# Side chains at the interface of a minibinder for a DUF2383 protein

The target was the DUF2383 domain-containing protein from Latilactobacillus sakei.

Target sequence: MRNQHIQLSAEDYVIQWNRFLEQFIVFETVFSEYTQTSKNITRGKKLVGENLQLLSRYSIKNLAALKRFVEQVHCIEPPSEFSEVHTQLRIVIDHYVQAAEDLIAAIGQHDGAQLLAKLETNRQIQKRQCYKINQLLNHIGTLKAEPISKSG

Starting binder sequence: DSEKFDEVVRRIAEAANAAEGDRDRFKAAVRRIRAEFDEVPEWEFKDLALIAFDEVQQSGGVRPPLPRSALD

Predicted starting complex, target first:
């Protein structure tokens, strides 16, 4: 007796992750730019007050967007062979979001030297999570015959 | 310029809703908006697009078809 057909196929699972990653990569690009722009402002390359306030306002909106966007990971139902990898992907994404939150909070503080240290610390945490995501996706490719190579 | 950024968000949200899930239609509309606001740095445009997508999703609109190449 089959209980039901509620689990995704390996192919459908990979497709869902590719769709998620298309937008996640854009978030990652934007966080890289938040960090670089904040460093440039802090080092006296631009007007500090108005530029940091505008950056902070839109980065807060972007963080809210990121938080809502990653909730879709909870809707992905992995096939049993990817259950452990999926659990690790969820943890890695949670760490990425926490670092994003800390990074945006640091931008809002406008504290020069402490800002630079917080930007660097949290950006490195985010980069480590991106590295782990790539490793986990490569592992999925190893468990499955073909990785997804197309982008929209 | 806060007013310009708000306008970009509005225009992208309108394009997402008008495309009704059609990836090519949305991509073409975004390219036209990008050209109209070429004084906005590309990374800031991407930031505003992400905010626009979130607003569409919160309002119950069609999830935008977001190919990487349209925003890169």
């Amino acid at each position: 007796m089959r209980n039901q057909h509620i689990q995704l196929s390996a192919e459908d699972y990979v497709i869902q992750w590719n769709r998620f990653l298309e937008q996640f990569i854009v978030f990652e690009t934007v966080f890289s730019e938040y960090t670089q722009t904040s460093k440039n402002i802090t080092r006296g390359k631009k007007l500090v007050g108005e530029n940091l306030q505008l950056l902070s306002r839109y980065s807060i909106k972007n963080l809210a967007a990121l938080k809502r966007f990653v909730e879709q990971v909870h809707c992905i139902e992995p096939p049993s062979e990817f259950s452990e990898v999926h659990t690790q992907l969820r943890i890695v994404i949670d760490h990425y979001v926490q670092a994003a939150e800390d990074l945006i909070a640091a931008i809002g503080q406008h504290d020069g030297a402490q800002l630079l240290a917080k930007l660097e610390t949290n950006r490195q945490i985010q980069k480590r999570q991106c590295y782990k995501i790539n490793q986990l996706l490569n592992h999925i490719g190893t468990l499955k015959a073909e990785p997804i190579s197309k982008s929209g | 310029d806060s007013e310009k950024f708000d306008e970009v968000v509005r225009r992208i949200a309108e394009a997402a809703n008008a495309a009704e899930g059609d990836r090519d239609r949305f991509k073409a509309a975004v390219r036209r908006i990008r050209a109209e606001f070429d004084e906005v740095p590309e990374w800031e445009f991407k930031d505003l697009a992400l905010i626009a997508f979130d607003e569409v999703q919160q309002s119950g609109g069609v999830r935008p078809p977001l190919p990487r190449s349209a925003l890169d």

All structures and outcomes here were computed, and none was confirmed by experiment.

## 1. W43Y

W43Y, in binder helix 3, made the design far less likely to bind than the start, by the model. The tryptophan had rested against target E33 and Y34, whereas the tyrosine variant could not be placed reliably on the target. The broader indole ring probably supplied a surface that tyrosine could not match. The start remained the running best.

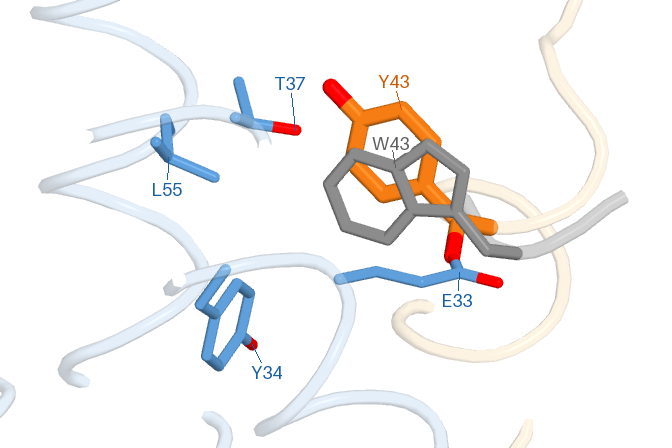
Binder mutation W43Y, with the old side chain in gray, the new one in orange, and target E33, Y34, T37 and L55 in blue. Dashes in these pictures mark polar contacts in a single prediction; the discussion ignores those that don't recur across predictions.

## 2. L66Q

The binder loop mutation L66Q was predicted to be harmless, with no real gain, and was not kept. Leucine had lain against target Q23, while glutamine found no lasting partner. That contact apparently contributed little in this design.

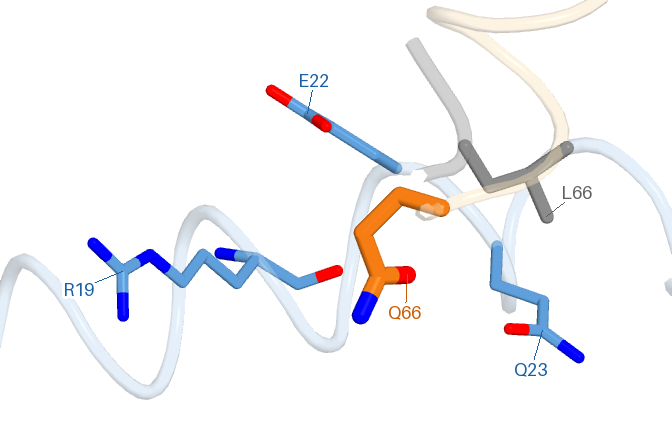
Binder mutation L66Q beside target R19, E22 and Q23.

## 3. D47G

D47G, in binder helix 3, was expected to help greatly. Aspartate had pressed against target V30 and Y34 and formed hydrogen bonds with Y34 and N62. Glycine made only a backbone hydrogen bond to N62. Elsewhere, binder I51 met target N62, binder R68 formed a salt bridge with target E146, and binder S2 exchanged its hydrogen bond to target R57 for contact with Y58.

Glycine usually destabilizes a helix, but burying a carboxylate is costly too, and hydrogen bonds do not always repay the loss of water. Removing the side chain may have spared that cost and let the helices sit closer. This design became the running best.

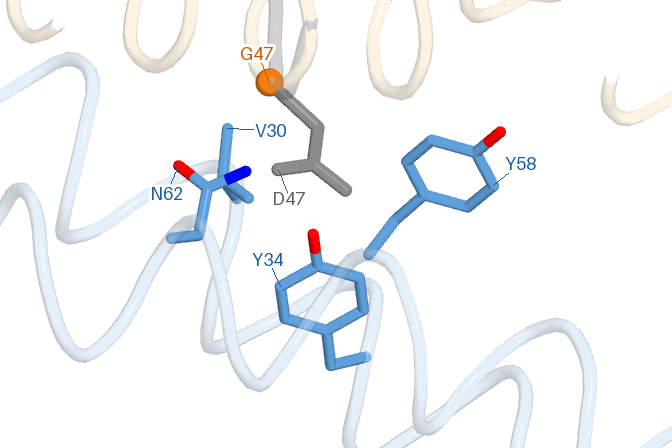
Binder mutation D47G among target V30, Y34, Y58 and N62.

## 4. E44R and R68V

Together, E44R in binder helix 3 and R68V in helix 4 were predicted to be helpful. Binder E44 had lacked a stable partner, but R44 formed a hydrogen bond with target Y34 and a salt bridge with E50. Binder V68 gave up the salt bridge to target E146, instead lying against V26 and bonding through its backbone to Q23. New hydrogen bonds also joined binder Q58 to target R68 and binder S69 to the backbone of target E22.

The charge pairing, the nonpolar contact or both could explain the gain. Both mutations joined D47G in the running best.

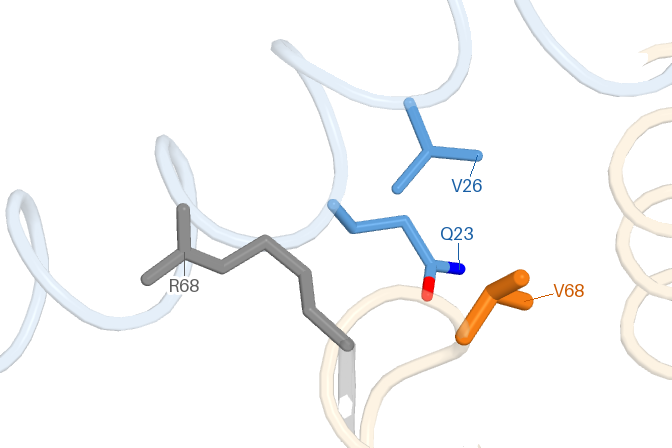
Binder mutation R68V near target Q23 and V26, with the old binder laid onto the new pose.

## 5. L50R

L50R, in binder helix 3, was expected to hurt badly and was dropped. Leucine had nestled among target Q23, V26 and F27, and with arginine the prediction gave no dependable arrangement of the complex. A long, charged side chain probably fitted poorly on this largely nonpolar patch.

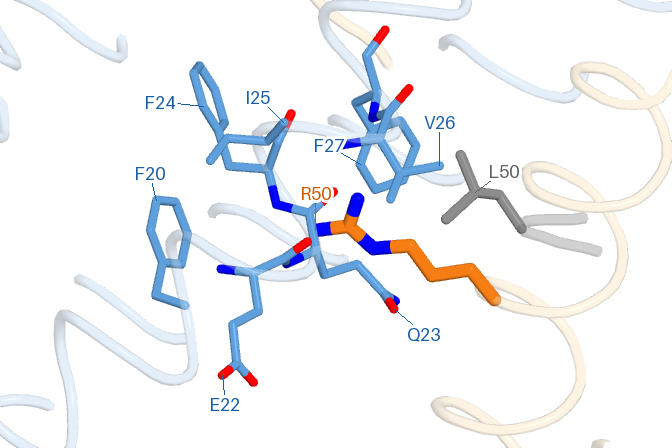
Binder mutation L50R laid onto the earlier design's pose, near target residues including Q23, V26 and F27.

## 6. D1H and R44M

With D1H and R44M, the binder was about as likely to bind as the running best, by the model. At its N-terminus, aspartate had grazed target G49 and L54, and histidine grazed only L54. Binder M44 lost arginine's bonds to target Y34 and E50 and merely brushed Y34 and L55. Those bonds therefore seemed dispensable, unless D1H offset their loss. Neither mutation was kept.

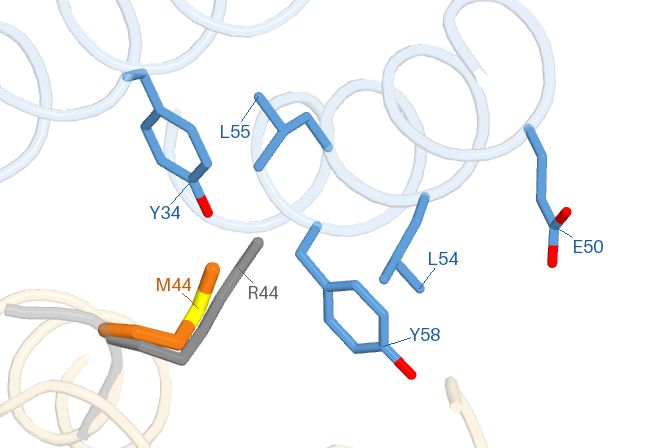
Binder mutation R44M with target Y34, E50, L54, L55 and Y58.

## 7. D1W and S69E

The pair D1W and S69E was predicted to be harmless but no improvement. Binder W1 lay against target V48 and G49, while E69, in helix 4, lost serine's hydrogen bond to the target E22 backbone. Binder I51 gained contact with target Y58, and binder F53 and L66 with target Q23, but binder V68 lost its backbone bond to Q23. Gains and losses may have cancelled, or each may have mattered little. The running best stood.

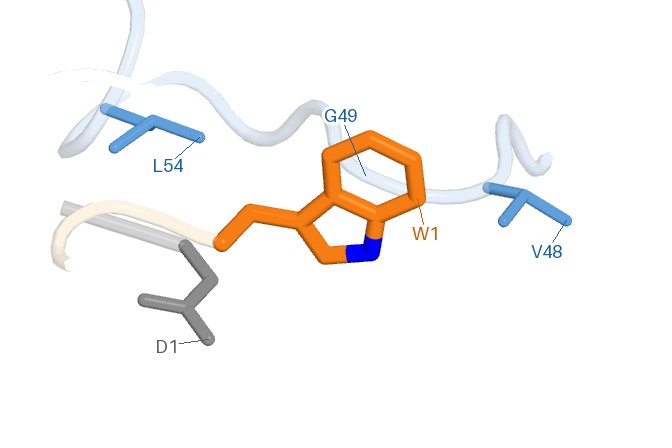
Binder mutation D1W beside target V48, G49 and L54.

## 8. S2R

S2R, in binder helix 1, was expected neither to help nor to hurt, and was not carried forward. The backbone hydrogen bond to target Y58 survived. The side chain now lay along target R57 instead of Y58, bringing positive charges together, while binder I51 gained contact with target Y58 and binder V68 with target Q23. The added contact may have balanced any repulsion.

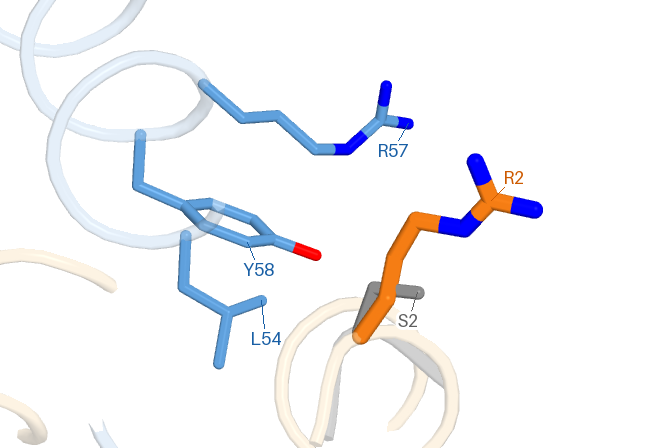
Binder mutation S2R near target L54, R57 and Y58.

## 9. R63L

By the model, the loop mutation R63L made the binder more likely to bind. Arginine had only skimmed target Q72 and leucine had no consistent partner, so contacts at this position did not explain the gain.

The effect may have been indirect, through a repositioned loop. Binder L66 now met target E22, and binder V68 lay against target E22 and Q23, although the hydrogen bonds from binder V68 and S69 disappeared. R63L was added to the running best.

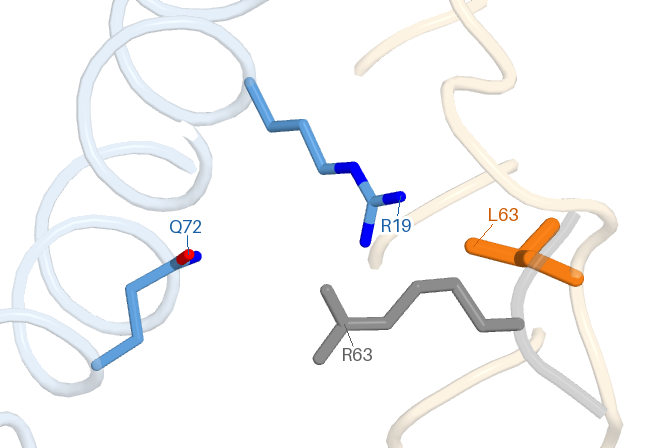
Binder mutation R63L with target R19 and Q72.

## 10. L50Q

L50Q was predicted to be harmful and was set aside. Binder Q50 still reached target V26 and F27 but no longer touched Q23. Glutamine is close to leucine in size, yet its amide is a poor partner for nonpolar groups. Together with L50R, this suggested that the position needed a hydrophobic side chain.

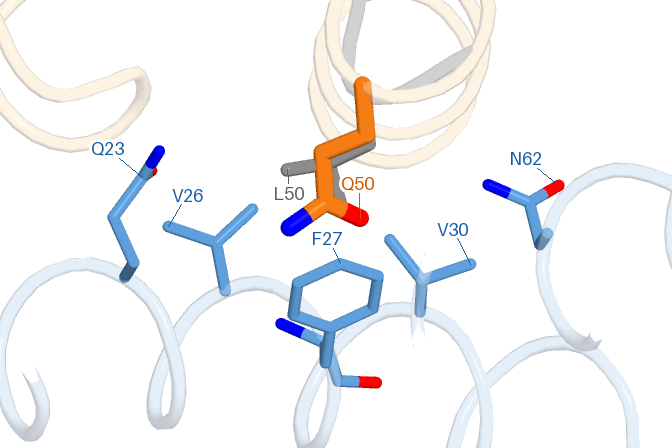
Binder mutation L50Q among target Q23, V26, F27, V30 and N62.

## 11. G47I

G47I left the design less likely to bind, by the model. Binder I47 kept the backbone bond to target N62 and added contact with V30 and Y34. However, binder W43 moved off target Y34 toward T37, E50 and L55, and binder R44 lost its hydrogen bond to Y34.

Both aspartate and isoleucine fared worse than glycine, which pointed to limited room as well as any cost of burying charge. Glycine stayed.

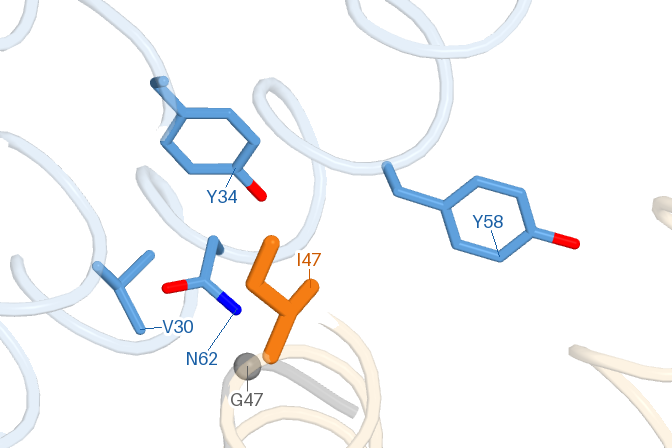
Binder mutation G47I facing target V30, Y34, Y58 and N62.

## 12. R44W and D54Q

Combining R44W and D54Q in binder helix 3 was expected to hurt. Binder W44 formed a hydrogen bond with target E50 and leaned on L55 and Y58, giving up arginine's salt bridge and its bond to Y34. Binder Q54 stayed against target A65 and R68 but lost the salt bridge to R68. Binder Q58 also parted from that arginine, while binder W43 gained target T37.

Since R44M had been tolerated in another pair, the lost charge at binder position 54 and the bulk of tryptophan were plausible causes, but neither was isolated. Both mutations were dropped.

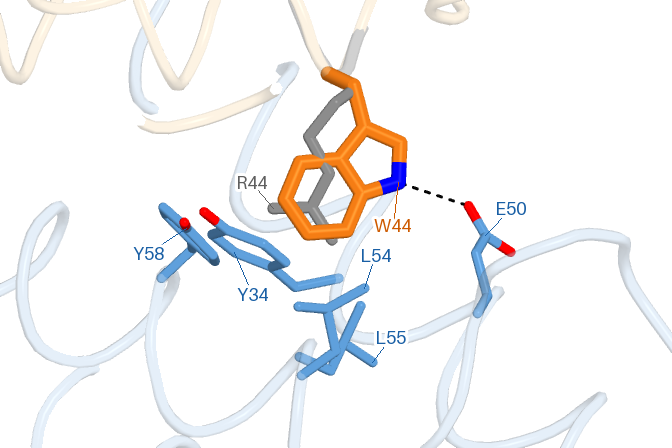
Binder mutation R44W with target Y34, E50, L54, L55 and Y58.

## 13. L66V

L66V, in the binder loop, was predicted to be harmful, so leucine stayed. The shorter valine lost contact with target E22. Binder P67 met E22 instead, while binder V68 left E22 and regained its backbone bond to target Q23. Glutamine had also lost target contact here without penalty, though in an earlier design. Valine's branching near the backbone may therefore have mattered more, by altering the loop's shape.

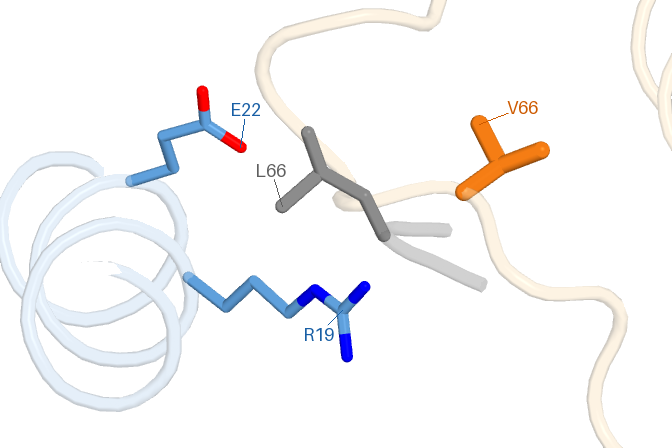
Binder mutation L66V beside target R19 and E22.

## 14. I51E

With I51E in helix 3, the binder was far less likely to bind, by the model. Isoleucine had sat against target K61 and N62. Glutamate kept only K61, without forming a salt bridge, and the binder shifted on the target. Binder S2 and D6 lost their hydrogen bonds to target Y58, and binder F5 left target L54. New contacts from binder L50, F53 and L66 did not compensate. A carboxylate was probably too costly to bury here, even beside a lysine. The mutation was discarded.

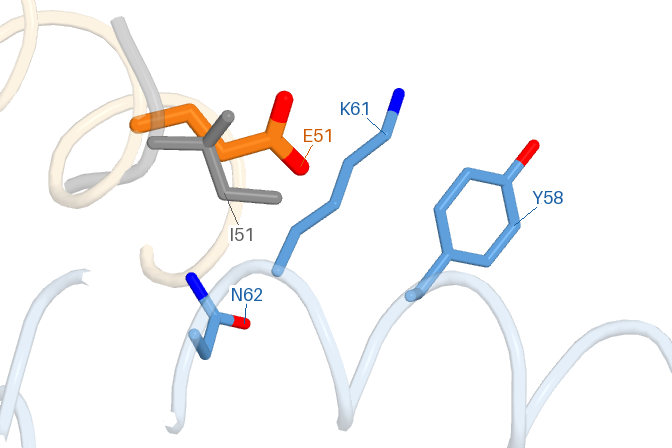
Binder mutation I51E near target Y58, K61 and N62.

## 15. F5Y and L66D

F5Y in binder helix 1 and L66D in the loop were together predicted to be harmless, without benefit. Binder Y5 stayed against target Y58 and traded contact with L54 for a hydrogen bond to E50. Binder D66 placed its negative charge near target E22, where leucine had rested. Both changes may have been minor, or one may have masked the other. The running best was unchanged.

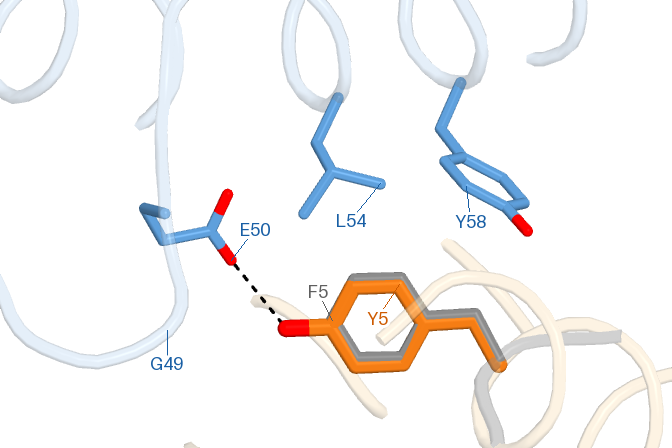
Binder mutation F5Y with target G49, E50, L54 and Y58.

## 16. D6I

D6I, in binder helix 1, was expected to make little difference and was not kept. Aspartate had formed a salt bridge with target R57 and a hydrogen bond with Y58, whereas isoleucine scarcely reached Y58. Binder S2 also lost its backbone bond to Y58, and binder L66 gained target R19. These polar bonds seemed to add little, perhaps because water competed for the same groups.

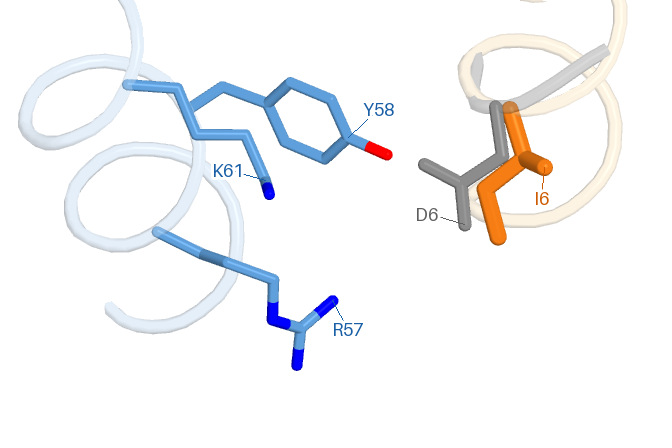
Binder mutation D6I near target R57, Y58 and K61.

## 17. S2D and V68K

The design carrying S2D and V68K was less likely to bind, by the model. Binder D2 turned a hydrogen bond with target R57 into a salt bridge, kept the backbone bond to Y58 and lay against that ring. Binder K68 retained target E22 but lost Q23 and V26, and binder L66 came away from E22. The reduced contact around helix 4 seemed the likelier cause, although the mutations were not separated. Neither was kept.

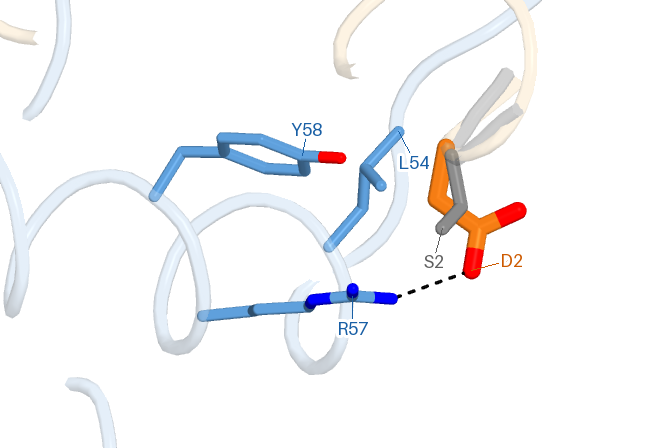
Binder mutation S2D beside target L54, R57 and Y58.

## The best design and what the target wants

Design 9 was the best overall. It carried E44R, D47G, R63L and R68V, had a confidently predicted interface, and was far more likely to bind than the start, by the model.

Final binder sequence: DSEKFDEVVRRIAEAANAAEGDRDRFKAAVRRIRAEFDEVPEWRFKGLALIAFDEVQQSGGVLPPLPVSALD

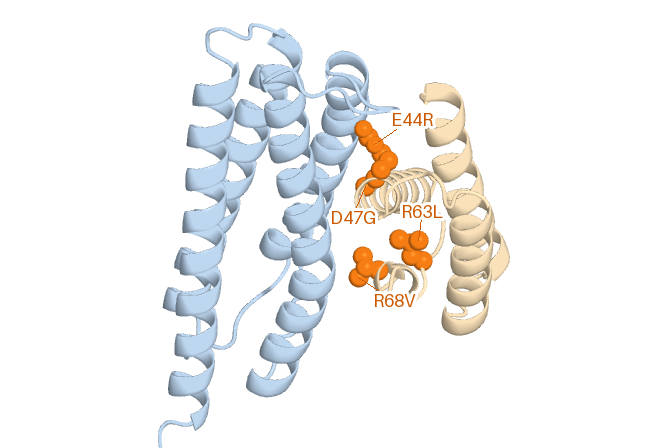
The whole final complex, with the target in pale blue, the binder in pale orange and the side chains that differ from the start as orange spheres.

The predictions favored an interface carried by binder helix 3: a large aromatic W43 against target E33 and Y34, glycine at 47 beside target N62, hydrophobic L50 on target Q23, V26 and F27, and hydrophobic I51 against target K61 and N62. They also favored leucine over arginine at binder loop position 63. Paired mutations gave more tentative support to binder R44 near target E50, acidic D54 opposite target R68, and nonpolar V68 on target V26. Binder positions 1, 2, 5 and 6 appeared more tolerant.

The changes to avoid in the binder, by these predictions, were tyrosine at 43, aspartate or a bulky residue at 47, polar or charged residues at 50, a negative charge at 51 and valine at 66. Overall, they favored a close, largely nonpolar fit along helix 3 over extra polar bonds around it.